# Side-chain swaps in a minibinder against a winged helix DNA-binding protein

The target was a winged helix DNA-binding protein from Actinomycetes.

Target sequence: MTGVPQLDPVIHAQARLRVTATLATLCEGDRITFPRLQELLDMTAGNLSTHLRKLEEAGYVVITKAHERRTPVTYAELTRAGRRAFEDYTAALRSLLAPDAATGDPVGTDGLGADRDAAENGTRR

Starting binder: MSRIYRRIKRILERLFEGQPEVLRRVLELGERGELTEESVTELGIHPAAGDALSAFVEQHRRLGQ

Here is the predicted structure of the unmutated complex.
């Protein structure tokens, strides 16, 4: 009975996973405007706002209101905690995708710790 | 194609590391709207992953438009 990791319920919602994954594609320290994020996700403004608020309440996203050329602009950015939570989420998900790898394995062990194979190029054992 | 698109694809590739044929099948099913608990299970994937895969695949598909 291998413990199946719990999928973080804040992230494990279809719309919020799409939001979180999209933010995770940005480099650390980068942020994206709300309208641009809305475009990338094809969500209504109300729907996106609701999911961002839930992510913000969890500490995974920070929302910044600013001005560009005297126009109000809202930015969203994944926090360090959010990035770590997404990485943990994907690690848990990866274990569900490769059940046979759980035996005798590097899993929890993913004993290579915080990264995937570290094999720069996929060969590091 | 945007940088974000390529990075979503890279996330999918890492999720299926060493299993590119499974990833290809997942993407095919997603294109057809057929990623379900049943089809996911037929691929040997725990059904709890189905919703997550659908979300990643949907985002990948939208960005490739």
């Amino acid at each position: 009975m291998t413990g199946v990791p719990q999928l973080d319920p804040v992230i494990h919602a279809q719309a919020r996973l799409r939001v979180t994954a999209t933010l995770a594609t940005l480099c650390e320290g980068d942020r994206i405007t709300f309208p641009r994020l809305q475009e990338l996700l094809d969500m209504t403004a109300g729907n996106l706002s609701t999911h961002l608020r839930k992510l913000e309440e969890a500490g995974y996203v920070v929302i910044t209101k600013a001005h560009e050329r005297r126009t109000p602009v809202t930015y969203a950015e994944l926090t360090r905690a959010g990035r770590r939570a997404f990485e943990d989420y994907t690690a848990a998900l990866r274990s569900l995708l490769a059940p046979d790898a759980a035996t005798g394995d590097p899993v929890g062990t993913d004993g290579l710790g915080a990264d995937r194979d570290a094999a720069e190029n996929g060969t590091r054992r | 194609m945007s940088r974000i698109y390529r990075r979503i694809k890279r996330i999918l590739e890492r999720l299926f590391e060493g299993q590119p044929e499974v990833l290809r099948r997942v993407l095919e099913l997603g294109e057809r709207g057929e990623l379900t608990e049943e089809s996911v299970t037929e691929l040997g994937i725990h059904p709890a992953a189905g919703d997550a895969l659908s979300a990643f695949v949907e985002q990948h598909r939208r960005l490739g438009q």

Every structure and binding outcome here was computed, not measured.

## Step 1: Glu17 to Asp and Gln19 to Val

Against the starting binder, our first reference, Glu17 to Asp with Gln19 to Val gave far weaker predicted binding. In a binder loop, Glu17 had formed a salt bridge with target Arg94, while Gln19 grazed target Leu97 and Ala98. The variant could not be placed reliably. The shorter Asp may have missed Arg94, but either swap could have been responsible.

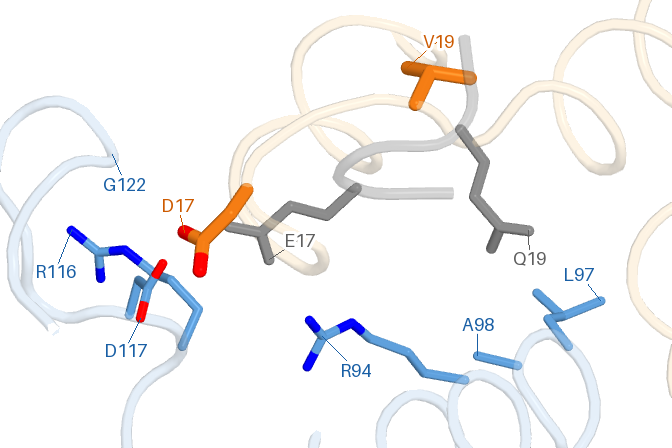
Glu17 to Asp and Gln19 to Val laid onto the earlier pose, with old side chains gray, new ones orange, and target residues including Arg94, Leu97 and Ala98 blue. Throughout, dashed lines are the polar contacts of just the one model drawn; the description keeps to bonds found in a majority of the models.

## Step 2: Ala49 to Leu

Predicted engagement of the target waned sharply with Ala49 to Leu. This alanine in the binder's fourth helix had rested against target Leu96, and the variant had no convincing docked arrangement. A methyl group probably fitted where a larger side chain crowded the interface.

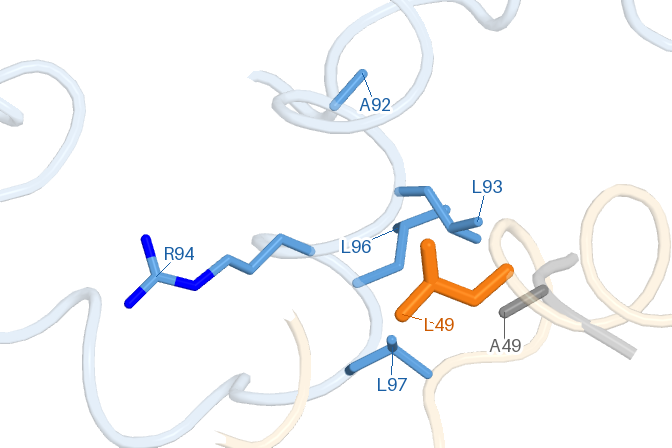
Ala49 to Leu laid onto the earlier pose, near target Leu93, Leu96 and Leu97.

## Step 3: Met1 to Ser

With Met1 to Ser, binding was expected to be better. The binder's first residue went from having no consistent contact to brushing target Arg36 and Leu40, too light a touch to explain the gain. This variant became the reference.

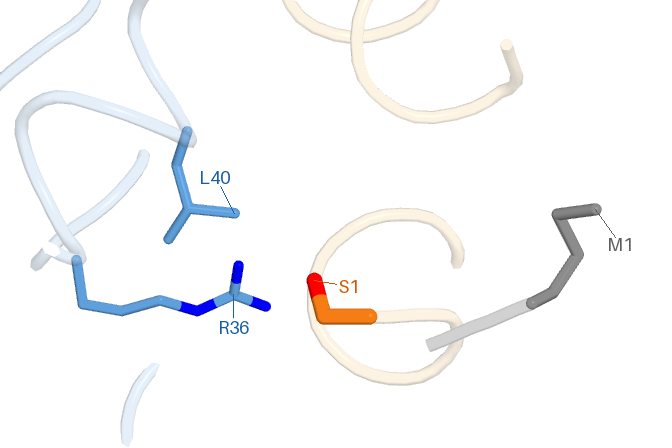
Met1 to Ser near target Arg36 and Leu40, with the old binder laid onto the new pose.

## Step 4: Arg14 to Glu

The binder with Arg14 to Glu was predicted to match the reference and was not kept. Both versions of this first-helix residue only skimmed target Arg94, perhaps too loosely for an opposite charge to help. Elsewhere, binder Ala49 gained contact with target Leu97.

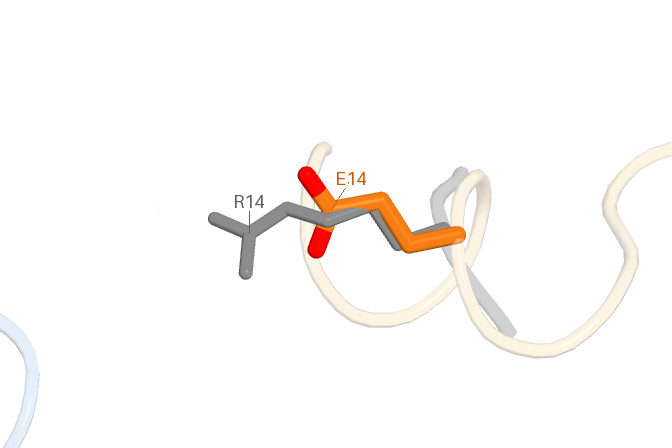
Arg14 to Glu, with no target residue close enough to draw.

## Step 5: Phe16 to His

Compared with the reference, Phe16 to His gave much weaker modelled binding. The first-helix Phe had leaned on target Leu97, and no dependable pose emerged with His. A smaller, polar ring plausibly suited that hydrophobic neighbor poorly.

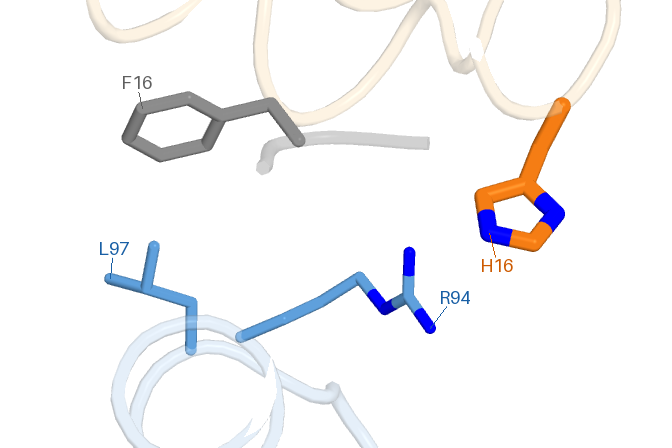
Phe16 to His laid onto the earlier pose, beside target Arg94 and Leu97.

## Step 6: Val40 to Arg and Phe56 to Leu

Computed engagement intensified with Val40 to Arg and Phe56 to Leu, and both joined Ser1 in the reference. Binder position 40, in the third helix, had no lasting target contact either way. In the fourth helix, Phe56 had touched target Leu17, Ala21, Phe86 and Leu93, whereas Leu56 kept only Leu17.

Nearby, binder Ala49, Asp51 and Ala55 picked up target Leu97, Gln14 and Arg18, respectively, while binder Leu53 lost target Leu97 and Ala55 lost target Leu17. The smaller Leu may have let the helix settle differently, but neither swap was tested alone.

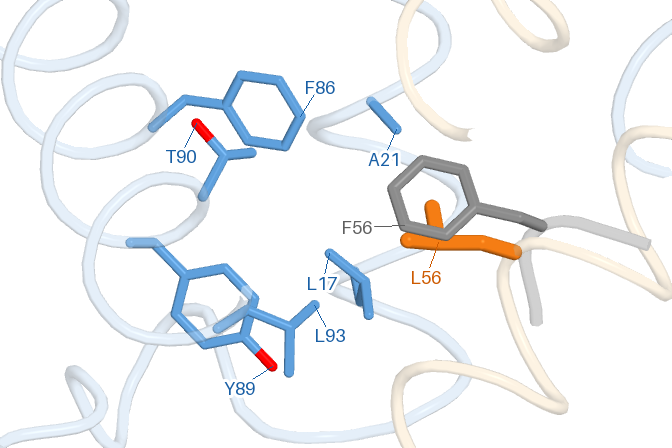
Phe56 to Leu among target Leu17, Ala21, Phe86 and Leu93.

## Step 7: Ile4 to Met and Gly30 to Ala

With Ile4 to Met and Gly30 to Ala, binding was expected to be comparable, so the reference stayed. In the first helix, the flexible Met kept Ile's contacts with target Thr25 and Leu40 and also reached Leu26. Binder position 30, in the second helix, made no consistent contact in either form.

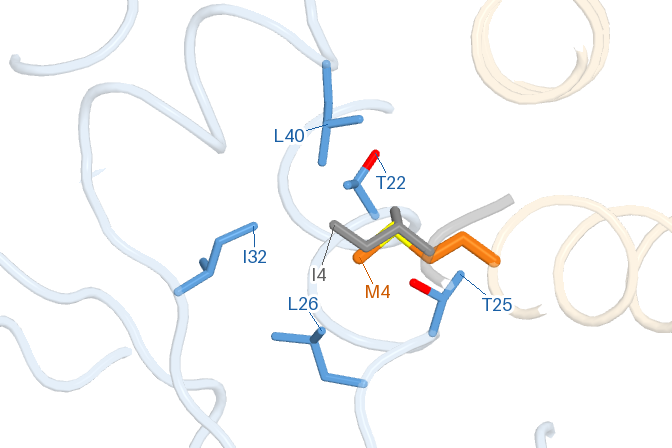
Ile4 to Met beside target Thr25, Leu26 and Leu40.

## Step 8: Arg7 to Trp and Gly18 to Lys

The binder with Arg7 to Trp and Gly18 to Lys fell far short of the reference in predicted binding. Trp7, in the first helix, still lay against target Thr25 but lacked Arg's hydrogen bond to its backbone. Binder Gln59 also lost its hydrogen bond to target Thr22.

Binder position 18 stayed off the interface, although replacing a loop glycine can strain a turn, so either swap could have contributed.

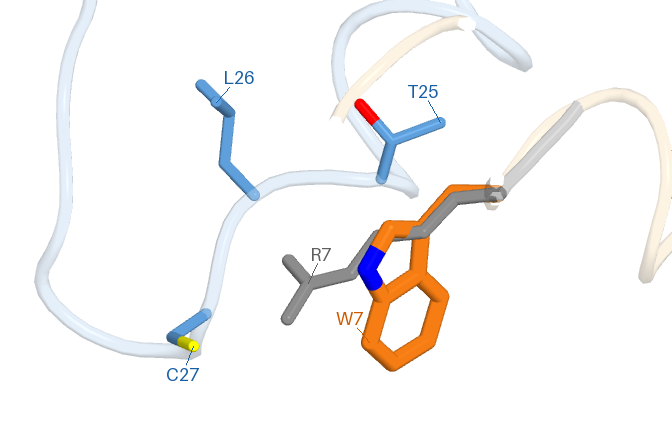
Arg7 to Trp near target Thr25, Leu26 and Cys27.

## Step 9: Ile8 to Thr and Arg14 to Lys

Against the reference, Ile8 to Thr with Arg14 to Lys gave equivalent predicted binding, and neither first-helix swap was retained. Ile8 had sat against target Ala21 and Thr25, while Thr8 only grazed Thr25. Lys14 brushed target Arg94 without the earlier backbone hydrogen bond. Binder Gln59 again lost its bond to target Thr22, suggesting that this loss alone did not explain the previous step.

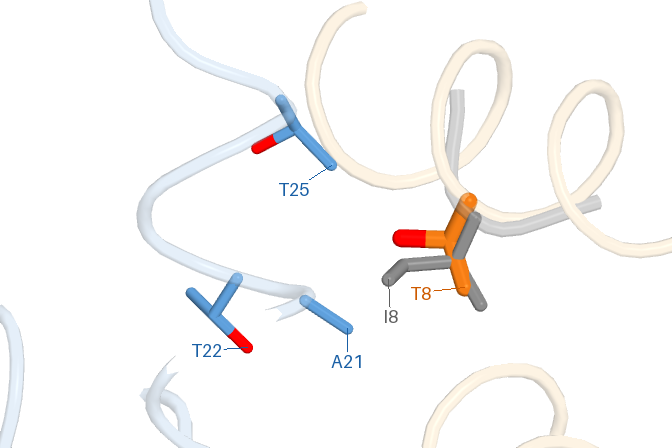
Ile8 to Thr facing target Ala21, Thr22 and Thr25.

## Step 10: Ile4 to Ser

Modelled engagement held about steady with Ile4 to Ser, so Ile stayed. Ser gave up target Leu40 but remained against Thr25 and hydrogen-bonded to it. The polar interaction may have offset the lost hydrophobic packing.

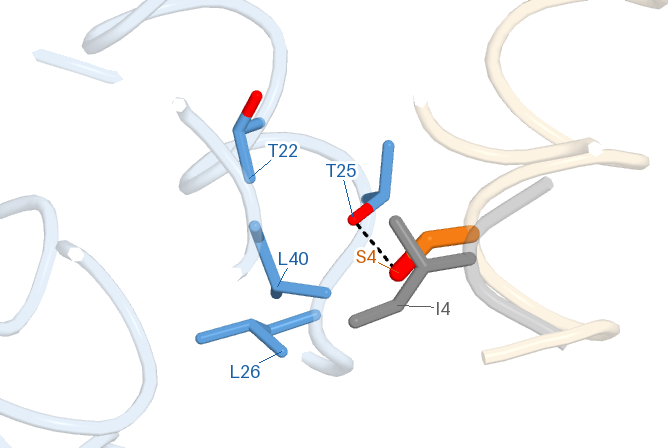
Ile4 to Ser near target Thr25 and Leu40.

## Step 11: Gly18 to Leu and Ala55 to Leu

With Gly18 to Leu and Ala55 to Leu, binding was expected to be poorer. The loop position still had no steady contact, while fourth-helix Leu55 added target Leu17 to alanine's partners, Gln14 and Arg18.

Elsewhere, binder Arg7 let go of target Thr25, and binder Asp51 of target Gln14. Binder Tyr5 and Arg6 met target Cys27 and Thr25, respectively, and binder Arg14 approached the similarly charged target Arg94. Added bulk or a stiffer loop may have disturbed the fit.

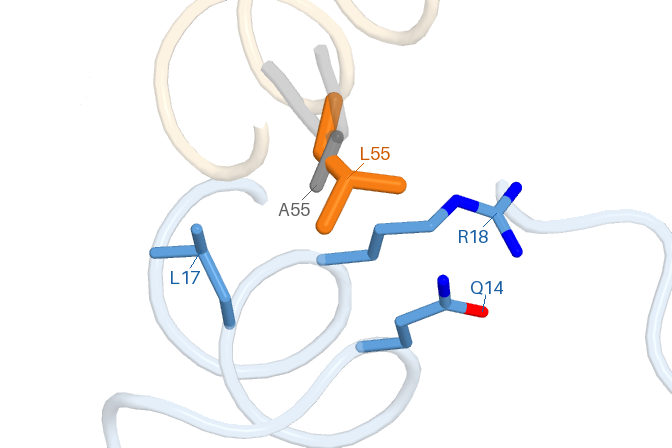
Ala55 to Leu beside target Gln14, Leu17 and Arg18.

## Step 12: Arg62 to Leu

The binder with Arg62 to Leu matched the reference in computed binding and was set aside. Arg62, in the fourth helix, had formed a salt bridge with target Asp42 while sitting near the positive target Arg18. Leu only skimmed these and Leu41, the pose shifted, and binder Gln59 lost its bond to target Thr22. Losing both an attraction and a repulsion may have evened out.

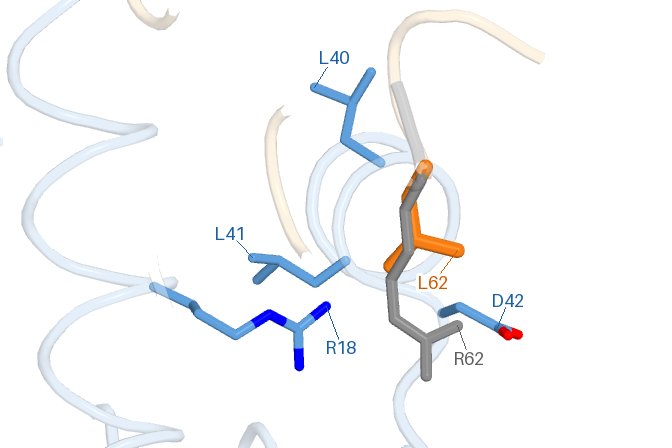
Arg62 to Leu near target Arg18, Leu41 and Asp42.

## Step 13: Leu15 to Phe and Ala55 to Leu

Relative to the reference, Leu15 to Phe with Ala55 to Leu gave far weaker predicted binding. First-helix Leu15 had nestled among target Thr90, Leu93, Arg94 and Leu97, and Phe lost Arg94. Leu55 kept target Gln14 but traded Arg18 for Leu112. Binder Asp51 and Arg62 stopped packing against target Gln14 and Asp42, respectively. Excess bulk was a plausible cause, though neither swap was isolated.

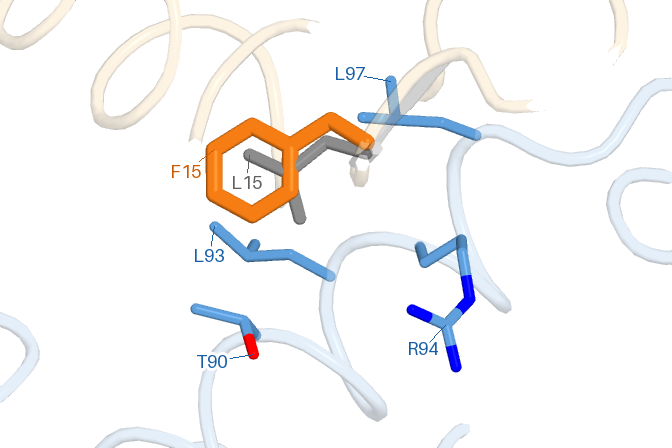
Leu15 to Phe among target Thr90, Leu93, Arg94 and Leu97.

## Step 14: Ala49 to Leu

Predicted engagement dropped steeply when Ala49 to Leu was made in the current reference. Leu added target Leu93 to alanine's partners, Leu96 and Leu97, and binder Ala55 regained target Leu17. However, binder Leu15 and Ile45 both lost target Leu97, and Asp51 lost target Gln14. The larger residue seemed to gain contact by wedging its neighbors away.

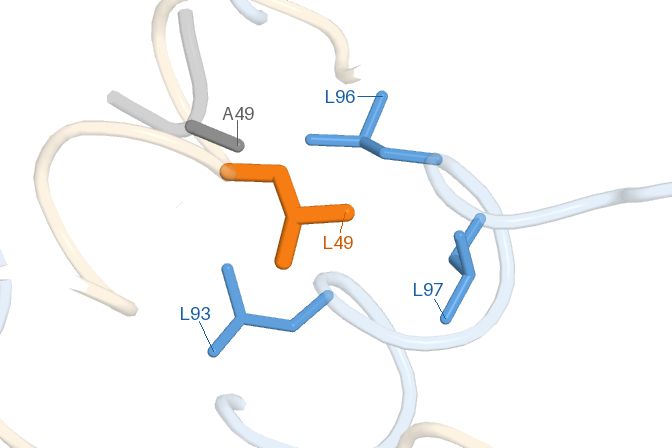
Ala49 to Leu against target Leu93, Leu96 and Leu97.

## Step 15: Ile8 to Ser and Arg62 to Gln

With Ile8 to Ser and Arg62 to Gln, binding was expected to be similar, leaving the reference unchanged. Ser8 lost target Ala21 and scarcely reached Thr25. Gln62 lacked the salt bridge and merely brushed target Arg18, Leu40, Leu41 and Asp42. Binder Ile4 gained target Leu26, while Asp51 lost target Gln14 and Gln59 its bond to target Thr22. Both swapped positions again appeared tolerant.

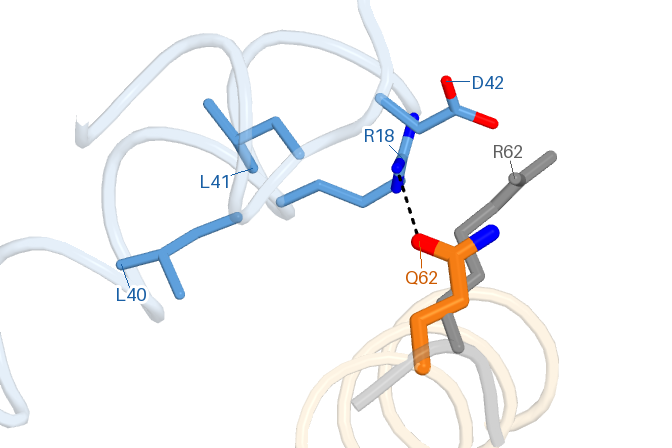
Arg62 to Gln near target Arg18, Leu40, Leu41 and Asp42.

## Step 16: His46 to Asp

The binder with His46 to Asp was predicted to equal the reference and was not adopted. This loop residue rested on target Leu96 either way, suggesting that the contact did not require a ring.

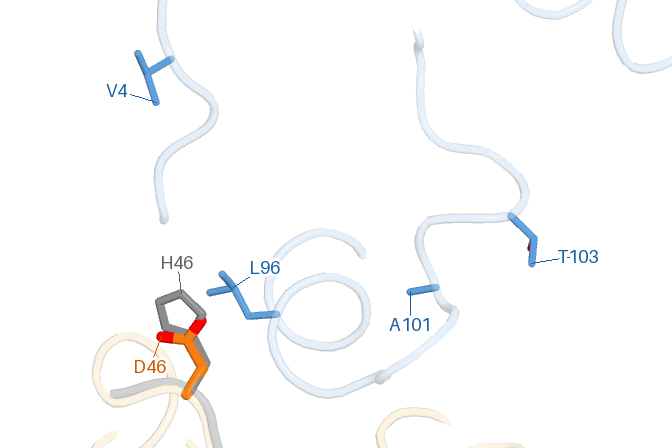
His46 to Asp near target Val4 and Leu96.

## Step 17: His46 to Asn

Against the reference, His46 to Asn gave equivalent modelled binding, so His stayed. Asn preserved the contact with target Leu96, which binder Ala48 now touched too. Charge seemed to matter little here.

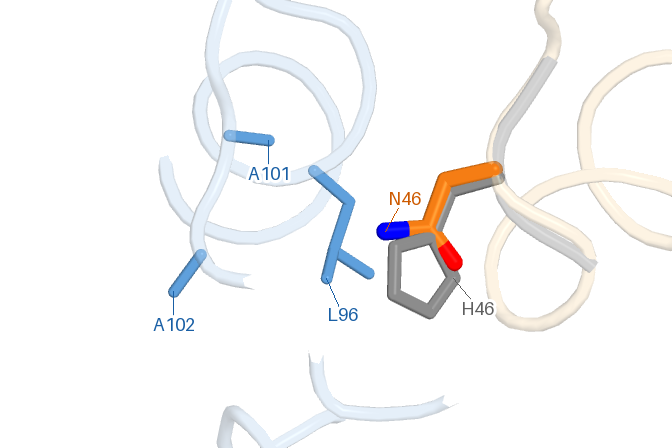
His46 to Asn near target Leu96, Ala101 and Ala102, with the old binder laid onto the new pose.

## The final design

The best design came from step 6 and carried Met1 to Ser, Val40 to Arg and Phe56 to Leu. It was predicted to bind far better than the start, with a confidently modelled interface.

Final binder: SSRIYRRIKRILERLFEGQPEVLRRVLELGERGELTEESRTELGIHPAAGDALSALVEQHRRLGQ

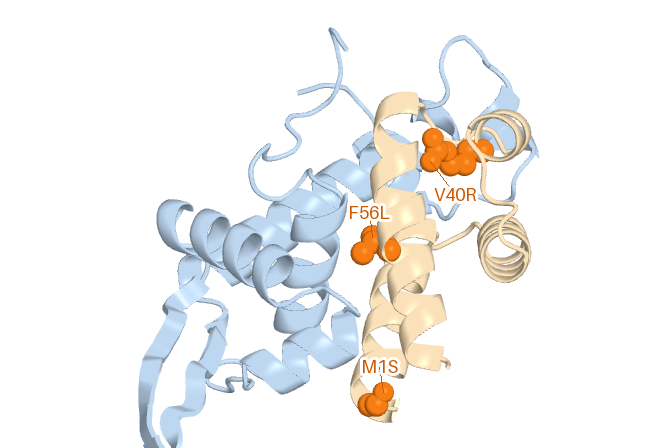
The final complex, with the target pale blue, the binder pale orange, and side chains that differ from the start as orange spheres.

## What this target wants

The predictions favored a snug hydrophobic fit around target Leu93, Leu96 and Leu97, supplied by binder Leu15, Phe16, Ile45 and the small Ala49 and Ala52. Near target Gln14, Leu17 and Arg18, they favored a small Ala55 and an aliphatic Leu56, though both were judged only in paired swaps. The preferred design also kept polar links from binder Arg7 to the backbone of target Thr25, from Glu17 to target Arg94, and from Gln59 to target Arg18, Thr22 and the Leu40 backbone.

Binder positions 4, 8, 14, 46 and 62 tolerated the alternatives tried. The predictions argued most directly against Leu at 49 and His at 16. Paired swaps also suggested caution about enlarging positions 15 or 55, replacing Arg7, or altering the binder's Glu17 to Gln19 loop.